# A minibinder against Paenibacillaceae thiamine diphosphokinase

The binder covered a patch of Paenibacillaceae thiamine diphosphokinase formed mainly by the ends of two helices and the loops that follow them. This surface mixed hydrophobic side chains with exposed backbone groups and a rim of polar and acidic residues. All structures and binding effects described here were computed, not measured.

Target sequence: MMKKRAIVFSGGRLNEEDLQQIQPDDFIIGADKGALFLIEHGITPHVSVGDFDSITSEEQEQVKSASQRMIACDPVHKDLTDTELALEIAMEEQVDHVLFLGVTGTRMDHTLANVQILVRAMQHHISCAIMDAHNYIELTESTLEIQPMGYTYTSLIPMTAEVTGIQLEGFMYPLHNATLKMGQSRGVSNKLTAAKGTISIKSGLLLVIQSKD

Starting binder, 92 residues: SRIIKELQQQIWFSLVNIFSEAKKEGASKEEIEAIKKMQNLFLEVARVNELQAYKDFLKEIKKLGLDKNPAFKKVIKLTKELIKEKEKELAQ

Modelled complex:
Amino acid sequence: MMKKRAIVFSGGRLNEEDLQQIQPDDFIIGADKGALFLIEHGITPHVSVGDFDSITSEEQEQVKSASQRMIACDPVHKDLTDTELALEIAMEEQVDHVLFLGVTGTRMDHTLANVQILVRAMQHHISCAIMDAHNYIELTESTLEIQPMGYTYTSLIPMTAEVTGIQLEGFMYPLHNATLKMGQSRGVSNKLTAAKGTISIKSGLLLVIQSKD
Amino acid sequence: SRIIKELQQQIWFSLVNIFSEAKKEGASKEEIEAIKKMQNLFLEVARVNELQAYKDFLKEIKKLGLDKNPAFKKVIKLTKELIKEKEKELAQ
């Protein structure tokens, strides 16, 4: 059967073109201000989630009436961010993949914390990506294939002290059994040159970012 | 089928672009609401993915007068193509 996907619109930076990423079979989750964004653009999320403290009572009622399901969190006692809770909801739906939008473009601490959610998804064996206007962000502990998606660069960022056994094929600057260490800029701003690229590693966690200006 | 999914996505891209352009051009509140209705309806119709649902989608475009809006020309064309593909599937 076809892959099931959840798509999450969170409360960071969102643009109207982000709505083009919705596929009709997607399970649509709106987190916090992301829920309001969807509804203001005429899209009914399957689930809206968050504490909703930063929106008016009228906006909260709008979210409640326009969502198929609303999950309101206790803002005083929540242990998960709205984005982390959205991942939990997606896992309950037993999807094969989660795409996060609106998780970057504001405070850098939120952005870095949201990138770390890719590690949480991997620990639960859920394929996951983050996208914004300039970036498509994935994490791998083994193998990843890259298809042309309209990006200019592909960058490798270690998420562990070392990433070893790196094999990079189909890119302008290939790698063969290479090691990347945190704090080094090696592997940044590579370019896909073939119809597909292959990235594999033996150990560590590697962030793979396709980007454009 | 793969062809159906590709057509669904092209229709969706067009609907998103129609909304964005209407907002930039200062379209009336009534026109914006009609476009929002068609966006939301299309997601439901595509999820159901049944021949009659796509035919009803075209009827709703006409009911709202959106068939006279040049921006909907591509949506209508692609939906008719999708209907033809669904008819082929049912004939098998």
């Amino acid at each position: 059967m076809m892959k099931k996907r959840a798509i999450v619109f969170s409360g960071g930076r969102l643009n109207e073109e982000d709505l083009q990423q919705i596929q009709p079979d997607d399970f649509i989750i709106g987190a916090d201000k992301g829920a309001l964004f969807l509804i203001e653009h005429g899209i009914t999320p399957h689930v809206s989630v968050g504490d909703f403290d930063s929106i008016t009572s009228e906006e909260q009622e709008q979210v409640k009436s326009a969502s198929q399901r609303m999950i309101a969190c206790d803002p005083v006692h929540k242990d998960l961010t709205d984005t982390e809770l959205a991942l939990e909801i997606a896992m309950e739906e037993q999807v094969d993949h989660v795409l996060f939008l609106g998780v970057t473009g504001t405070r850098m601490d939120h952005t870095l914390a949201n990138v770390q959610i890719l590690v949480r998804a991997m620990q639960h064996h859920i394929s996951c990506a983050i996208m914004d206007a300039h970036n498509y962000i994935e994490l791998t502990e083994s193998t990843l294939e890259i298809q042309p998606m309209g990006y200019t660069y592909t960058s490798l960022i270690p998420m562990t002290a070392e990433v070893t056994g790196i094999q990079l094929e189909g890119f302008m600057y290939p790698l063969h059994n290479a090691t990347l260490k945190m704090g080094q800029s090696r592997g940044v701003s590579n370019k896909l040159t073939a119809a597909k690229g292959t990235i594999s590693i033996k150990s560590g966690l590697l962030l793979v970012i396709q980007s454009k200006d | 089928s793969r062809i159906i999914k590709e057509l669904q996505q092209q229709i969706w891209f067009s609907l998103v672009n129609i909304f964005s352009e209407a907002k930039k051009e200062g379209a009336s509140k009534e026109e914006i609401e009609a476009i929002k209705k068609m966006q939301n309806l299309f997601l439901e119709v595509a999820r159901v993915n049944e021949l009659q649902a796509y035919k009803d989608f075209l009827k709703e475009i006409k009911k709202l007068g959106l068939d006279k809006n040049p921006a909907f020309k591509k949506v209508i064309k692609l939906t008719k193509e999708l209907i033809k593909e669904k008819e082929k599937e049912l004939a098998q």

On binder helix 1, W12 lay against target Q20, I22 and I43, V16 against L19 and Q20, and F19 against H41. Helix 2 ran from target E40 and T44 toward P24. Each step made one or more replacements in the parent, meaning the best design up to that point.

## The two binding helices

The first step combined Q8M, V16N, F19N and A46F. Relative to the parent, these made a far poorer predicted binder, with no reliable placement on the target. Binder V16 and F19 had covered target L19, Q20 and H41, while A46 and, marginally, Q8 had met target P24. The asparagines may have removed useful nonpolar surface, or phenylalanine may have crowded the proline, but the effects could not be separated.

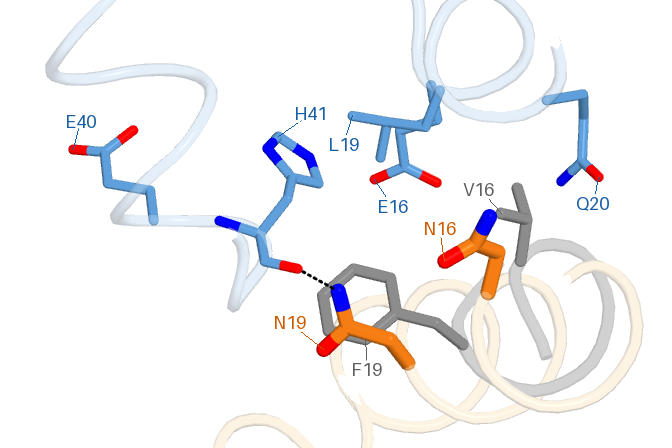
V16N and F19N, with old side chains in gray, new ones in orange, and target E16, L19, Q20, E40 and H41 in blue. The close-ups each come from a single predicted structure, whose polar contacts are dashed; the text counts only contacts that most of the models share.

W12N alone was predicted to be highly unfavorable for binding, and the complex was no longer well defined. The tryptophan had hydrogen-bonded to the backbone of target L19 and I22 while resting against Q20, I22 and I43. Asparagine can also donate a hydrogen bond, but it probably lacked the reach and broad nonpolar face needed to bridge the isoleucines.

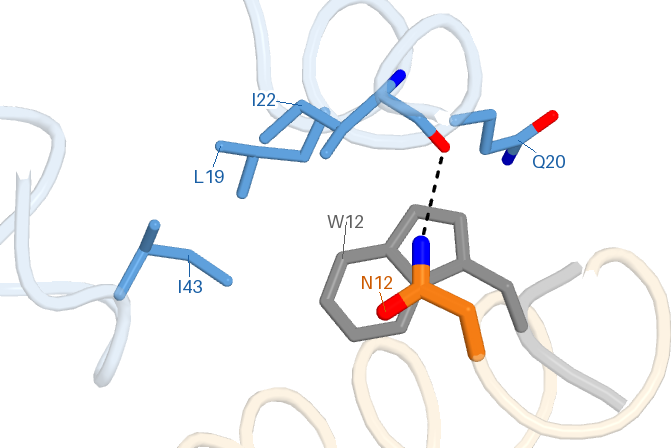
W12N beside target L19, Q20, I22 and I43.

Had the binder taken on F13A, S20N, L43F and R47Q, the expected result would have been a loss of binding. Binder F43 reached beyond target P24 to I22 and I28, but A13 only grazed target Q20, and N20 lost the serine's hydrogen bond to target E16. Binder Q47 kept the backbone bond to target P24 without those to D26 and H46, and the unchanged N40 lost its bonds to target T44. Together, these losses may have outweighed the added packing.

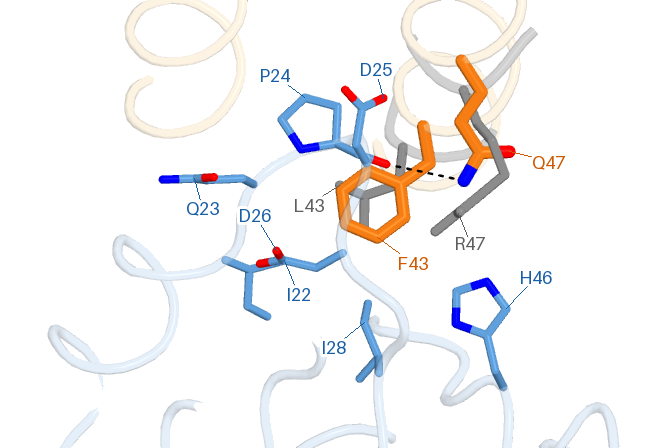
L43F and R47Q near target I22, P24, D26, I28 and H46.

For the variant carrying K5L, Q9M, W12F and F13M, predicted binding deteriorated. Binder L5 gave up the salt bridge to target D25 and the contact with M2. Binder M9 and M13 lay against target Q20, and F12 still covered target I22 and I43, but positions 9 and 12 no longer hydrogen-bonded to the target backbone. New bonds from binder K23 and Q39 to the backbone of target E40 and H41 apparently did not compensate.

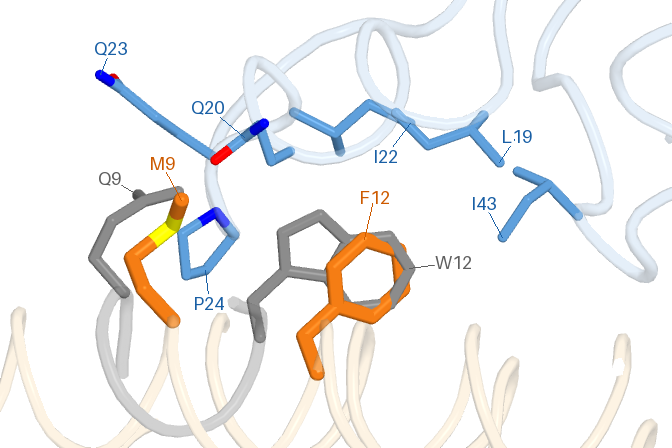
W12F and Q9M with target L19, Q20, I22, Q23, P24 and I43.

Relative to the parent, Q9S, V16E, N17D and F19W made a much poorer binder in the model, and no dependable bound arrangement emerged. Binder Q9 had bonded to the backbone of target I22, and N17 to target Q20. Serine may have been too short, the new carboxylates may have been repelled by target E16, or tryptophan may have fitted badly against target H41.

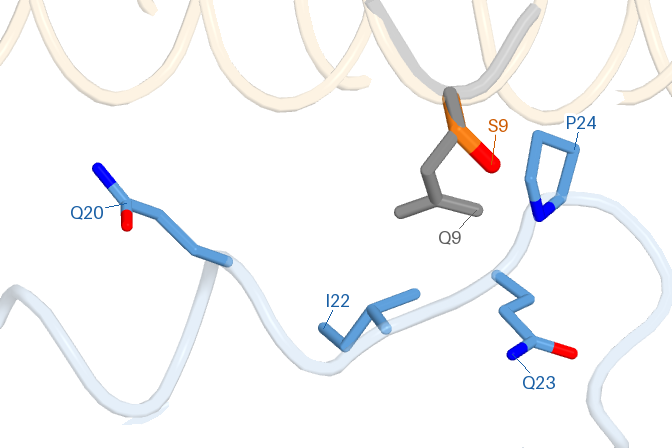
Q9S, laid onto the parent's pose, beside target Q20, I22, Q23 and P24.

## The target's loops and the adjoining helix

R47K was computed to be roughly neutral for binding and was not kept. The arginine had hydrogen-bonded to target H46 and the backbone of P24 and D26, whereas lysine only brushed P24 and D25. Binder Q8 meanwhile settled against target P24. The arginine's bonds therefore seemed dispensable, perhaps because water competes well for such groups at an interface edge.

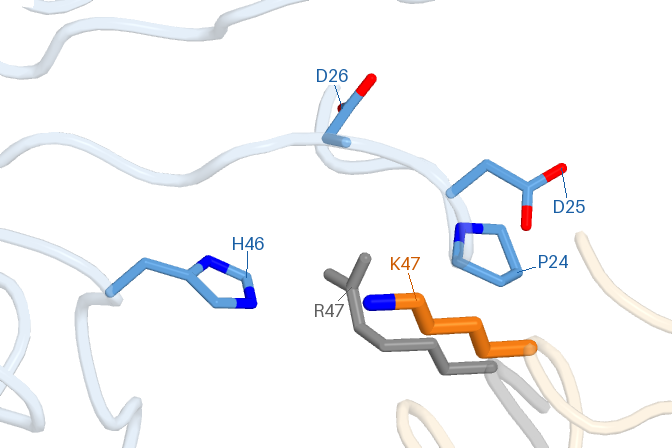
R47K near target P24, D25, D26 and H46.

With W12Y, N17T, F19N and Q39H, the predicted result was a large loss of binding, leaving the binder's position uncertain. Binder Q39 had scarcely reached target H41, but W12, N17 and F19 had all made definite contacts. Tyrosine places its hydrogen-bond donor differently from tryptophan, and asparagine offers target H41 no aromatic face. Either could have contributed.

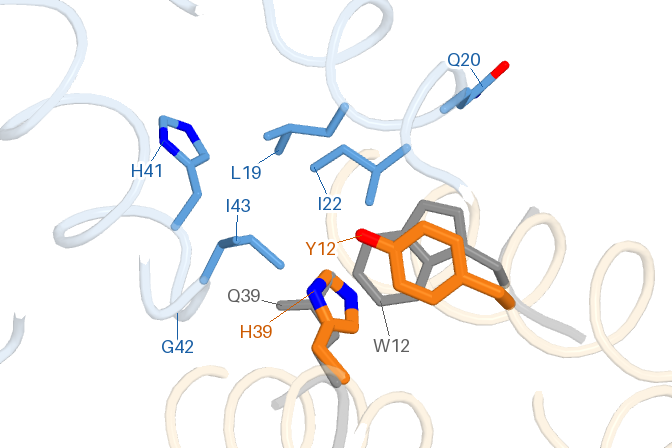
W12Y and Q39H with target L19, Q20, I22, H41, G42 and I43.

For the N40E variant, modelled binding persisted about unchanged, and the parent stayed. Glutamate kept a hydrogen bond to the side chain of target T44 but not to its backbone, consistent with a carboxylate's inability to donate. Binder F19 gained contact with target G42, while binder K5 lost its contacts and Q9 its backbone bond. The contacts did not explain why these losses were tolerated.

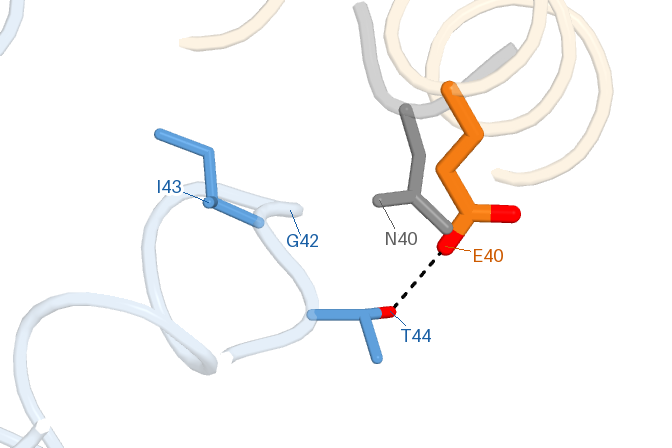
N40E beside target G42, I43 and T44.

Compared with the parent, V16S gave a poorer predicted binder. Valine had rested on target L19 and Q20, but serine hardly reached L19, and binder K5 also slipped off target M2. A small hydroxyl side chain probably left the target's leucine less well shielded from water.

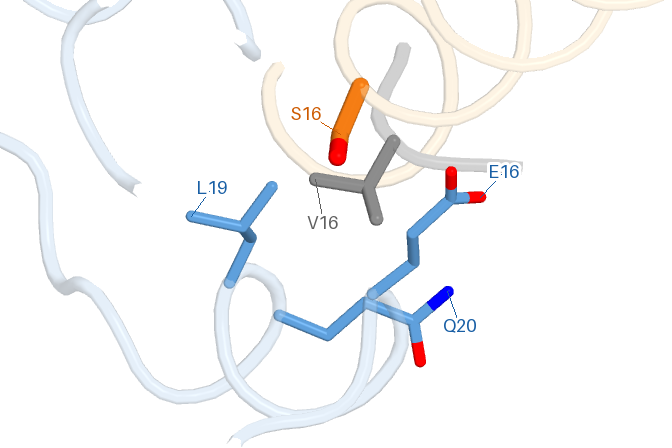
V16S facing target E16, L19 and Q20.

K36S was predicted to be strongly favorable for binding, and this variant became the parent. Lysine had stretched across target H41 and G42 to bond with the backbone of E40. Serine instead sat against G42 and bonded directly to its backbone, and binder F19 gained contact with the same glycine. Glycine leaves the main chain accessible, so a short donor plausibly allowed a closer fit without the cost of ordering a long, flexible side chain.

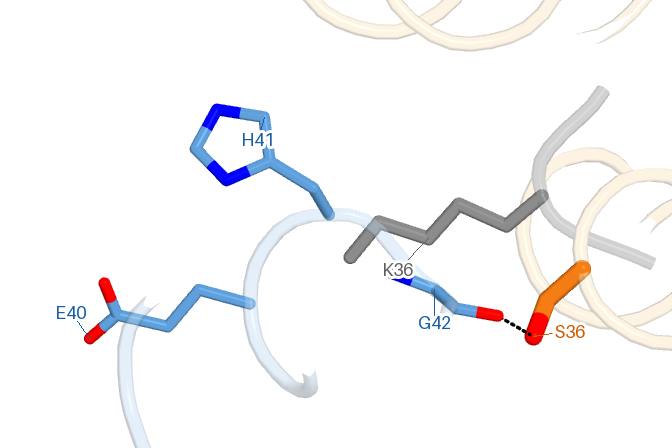
K36S beside target E40, H41 and G42.

## The surface around target L19, Q20 and I43

Had this parent taken on F13Y, N40Y, L43E and R47E, the expected result would have been a severe loss of binding, with no credible complex. Binder N40 had been bonding to target G42 and T44 and lying against I43, a snug setting for a tyrosine to enter. Binder L43 had covered target P24, and R47 had bonded to the backbone of target D26. Glutamates there may have been repelled by the acidic loop.

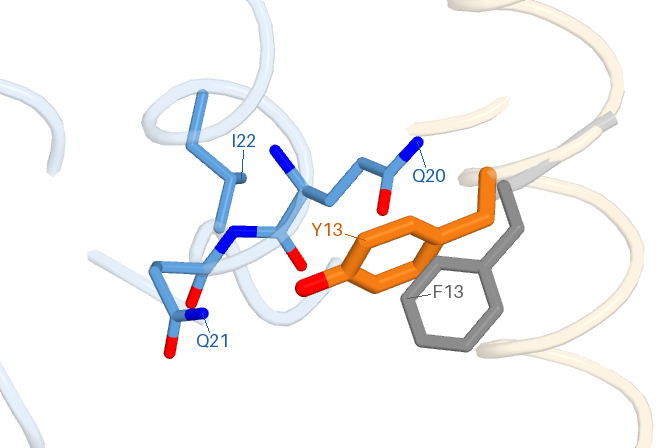
F13Y, laid onto the parent's pose, near target Q20, Q21 and I22.

For the Q9R, V16A, F19L and F42Y variant, computed binding deteriorated sharply, and the binder could not be placed with confidence. Binder Q9 had bonded to the backbone of target Q20 and I22, while V16, F19 and F42 had covered target L19, the H41–G42 turn and P24, respectively. Smaller side chains at 16 and 19 may have thinned the packing, though no single cause was isolated.

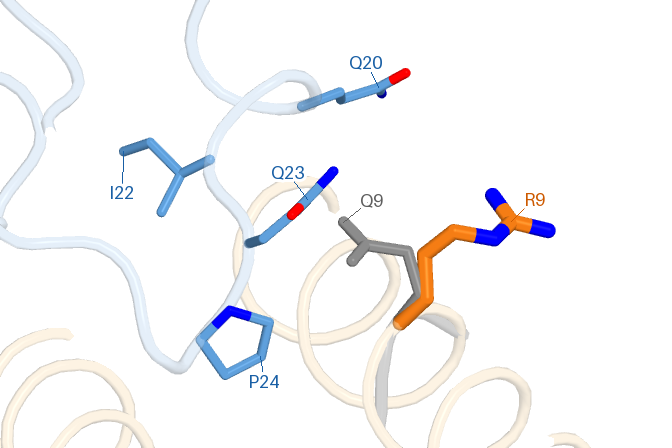
Q9R, laid onto the parent's pose, with target Q20, I22, Q23 and P24.

Relative to the parent, V16Y made a far poorer predicted binder. Tyrosine nevertheless kept the valine's contact with target L19, added Q20 and bonded to the backbone of E16. Elsewhere, binder Q8 and W12 gained contacts, while Q9 and R47 lost backbone bonds to target Q20 and D26. The large ring may have shifted the binder, but the contacts alone did not explain so large a drop.

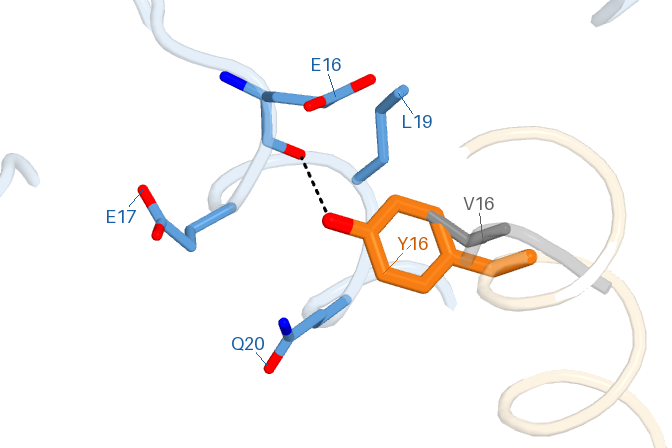
V16Y facing target E16, E17, L19 and Q20.

F13I was favorable for predicted binding and was carried forward with K36S. Isoleucine lay against target Q20 just as phenylalanine had, so the contacts offered no explanation. A more compact side chain may simply have fitted there more easily.

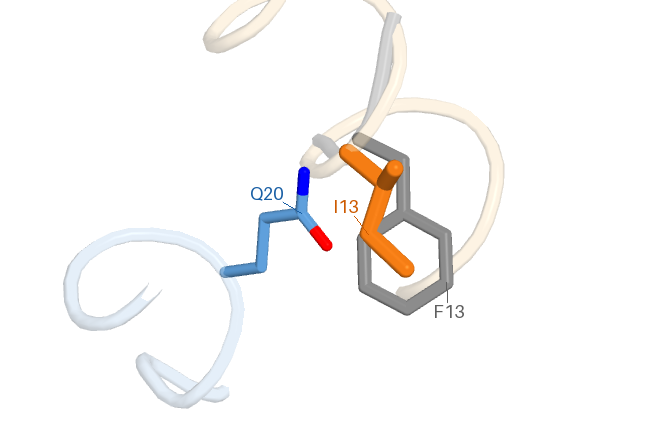
F13I beside target Q20.

Adopting N17W, S36D, Q39Y and N40Q would have brought a large predicted loss of binding, and no trustworthy pose was found. Binder N17, S36 and N40 had supplied hydrogen bonds to target Q20, G42 and T44, while Q39 had only skimmed target H41 through I43. Aspartate cannot stand in for serine as a donor, and bulkier residues at 39 and 40 may have pushed helix 2 off the loop.

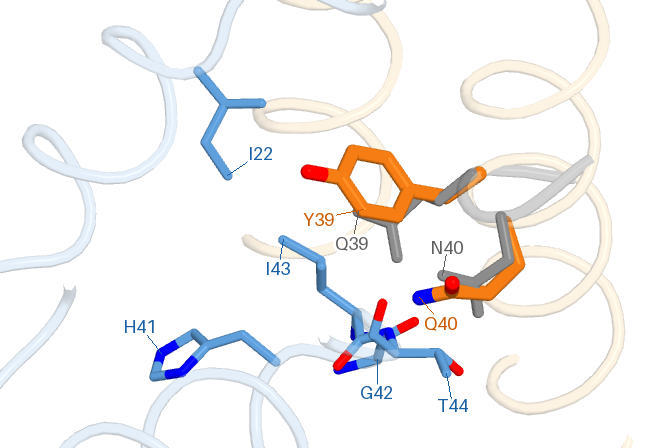
Q39Y and N40Q, laid onto the parent's pose, near target I22, H41, G42, I43 and T44.

For the variant with V16L, Q39M, F42L and K80E, predicted binding improved, and all four replacements were kept. Binder L16 reached target Q20 as well as L19, and M39 turned a glancing contact into packing on target I43. Binder L42 stayed on target P24, while position 80 on helix 4 had no steady contact before or after. Binder Q8 and W12 gained target P24, and L43 gained target I28, although binder I13 and N17 lost target Q20 and R47 lost its bond to target H46. Fuller hydrophobic coverage was a plausible cause, but the credit belonged to the set.

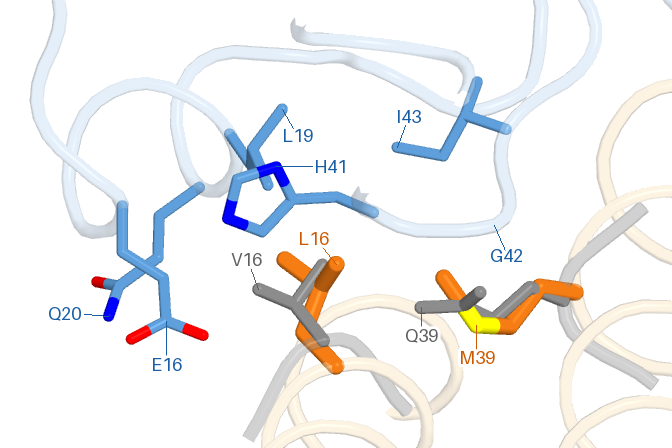
V16L and Q39M with target E16, L19, Q20, H41, G42 and I43.

## The interface as a whole

The best design carried F13I, V16L, K36S, Q39M, F42L and K80E, and was predicted to bind far better than the start, with a confidently modelled interface.

Final sequence: SRIIKELQQQIWISLLNIFSEAKKEGASKEEIEAISKMMNLLLEVARVNELQAYKDFLKEIKKLGLDKNPAFKKVIKLTEELIKEKEKELAQ

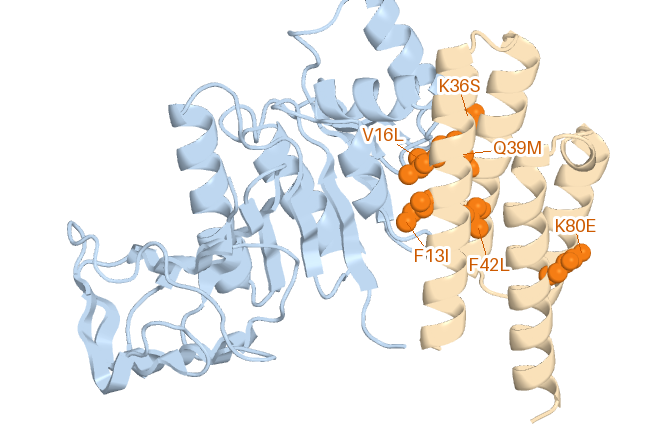
The final complex, with the target in pale blue, the binder in pale orange and side chains that differ from the start as orange spheres.

The predictions favored hydrophobic coverage of target L19, I22, P24 and I43, flanked by hydrogen bonds to exposed backbone. Single replacements gave the clearest evidence, supporting tryptophan at binder position 12, isoleucine at 13, a medium-sized aliphatic residue at 16, and serine at 36 against target G42. With less direct support, the best model used binder Q9 and N40 as backbone partners, F19 over target H41 and G42, M39 on target I43, and L42 and L43 on target P24.

Binder position 47 tolerated lysine and position 40 tolerated glutamate, at least before K36S. The predictions disfavored shrinking W12 to asparagine and placing either serine or tyrosine at 16. They also argued against combinations that stripped hydrogen bonds from helix 1, added bulk beside the target's G42–T44 loop, or brought acidic side chains toward target D25 and D26.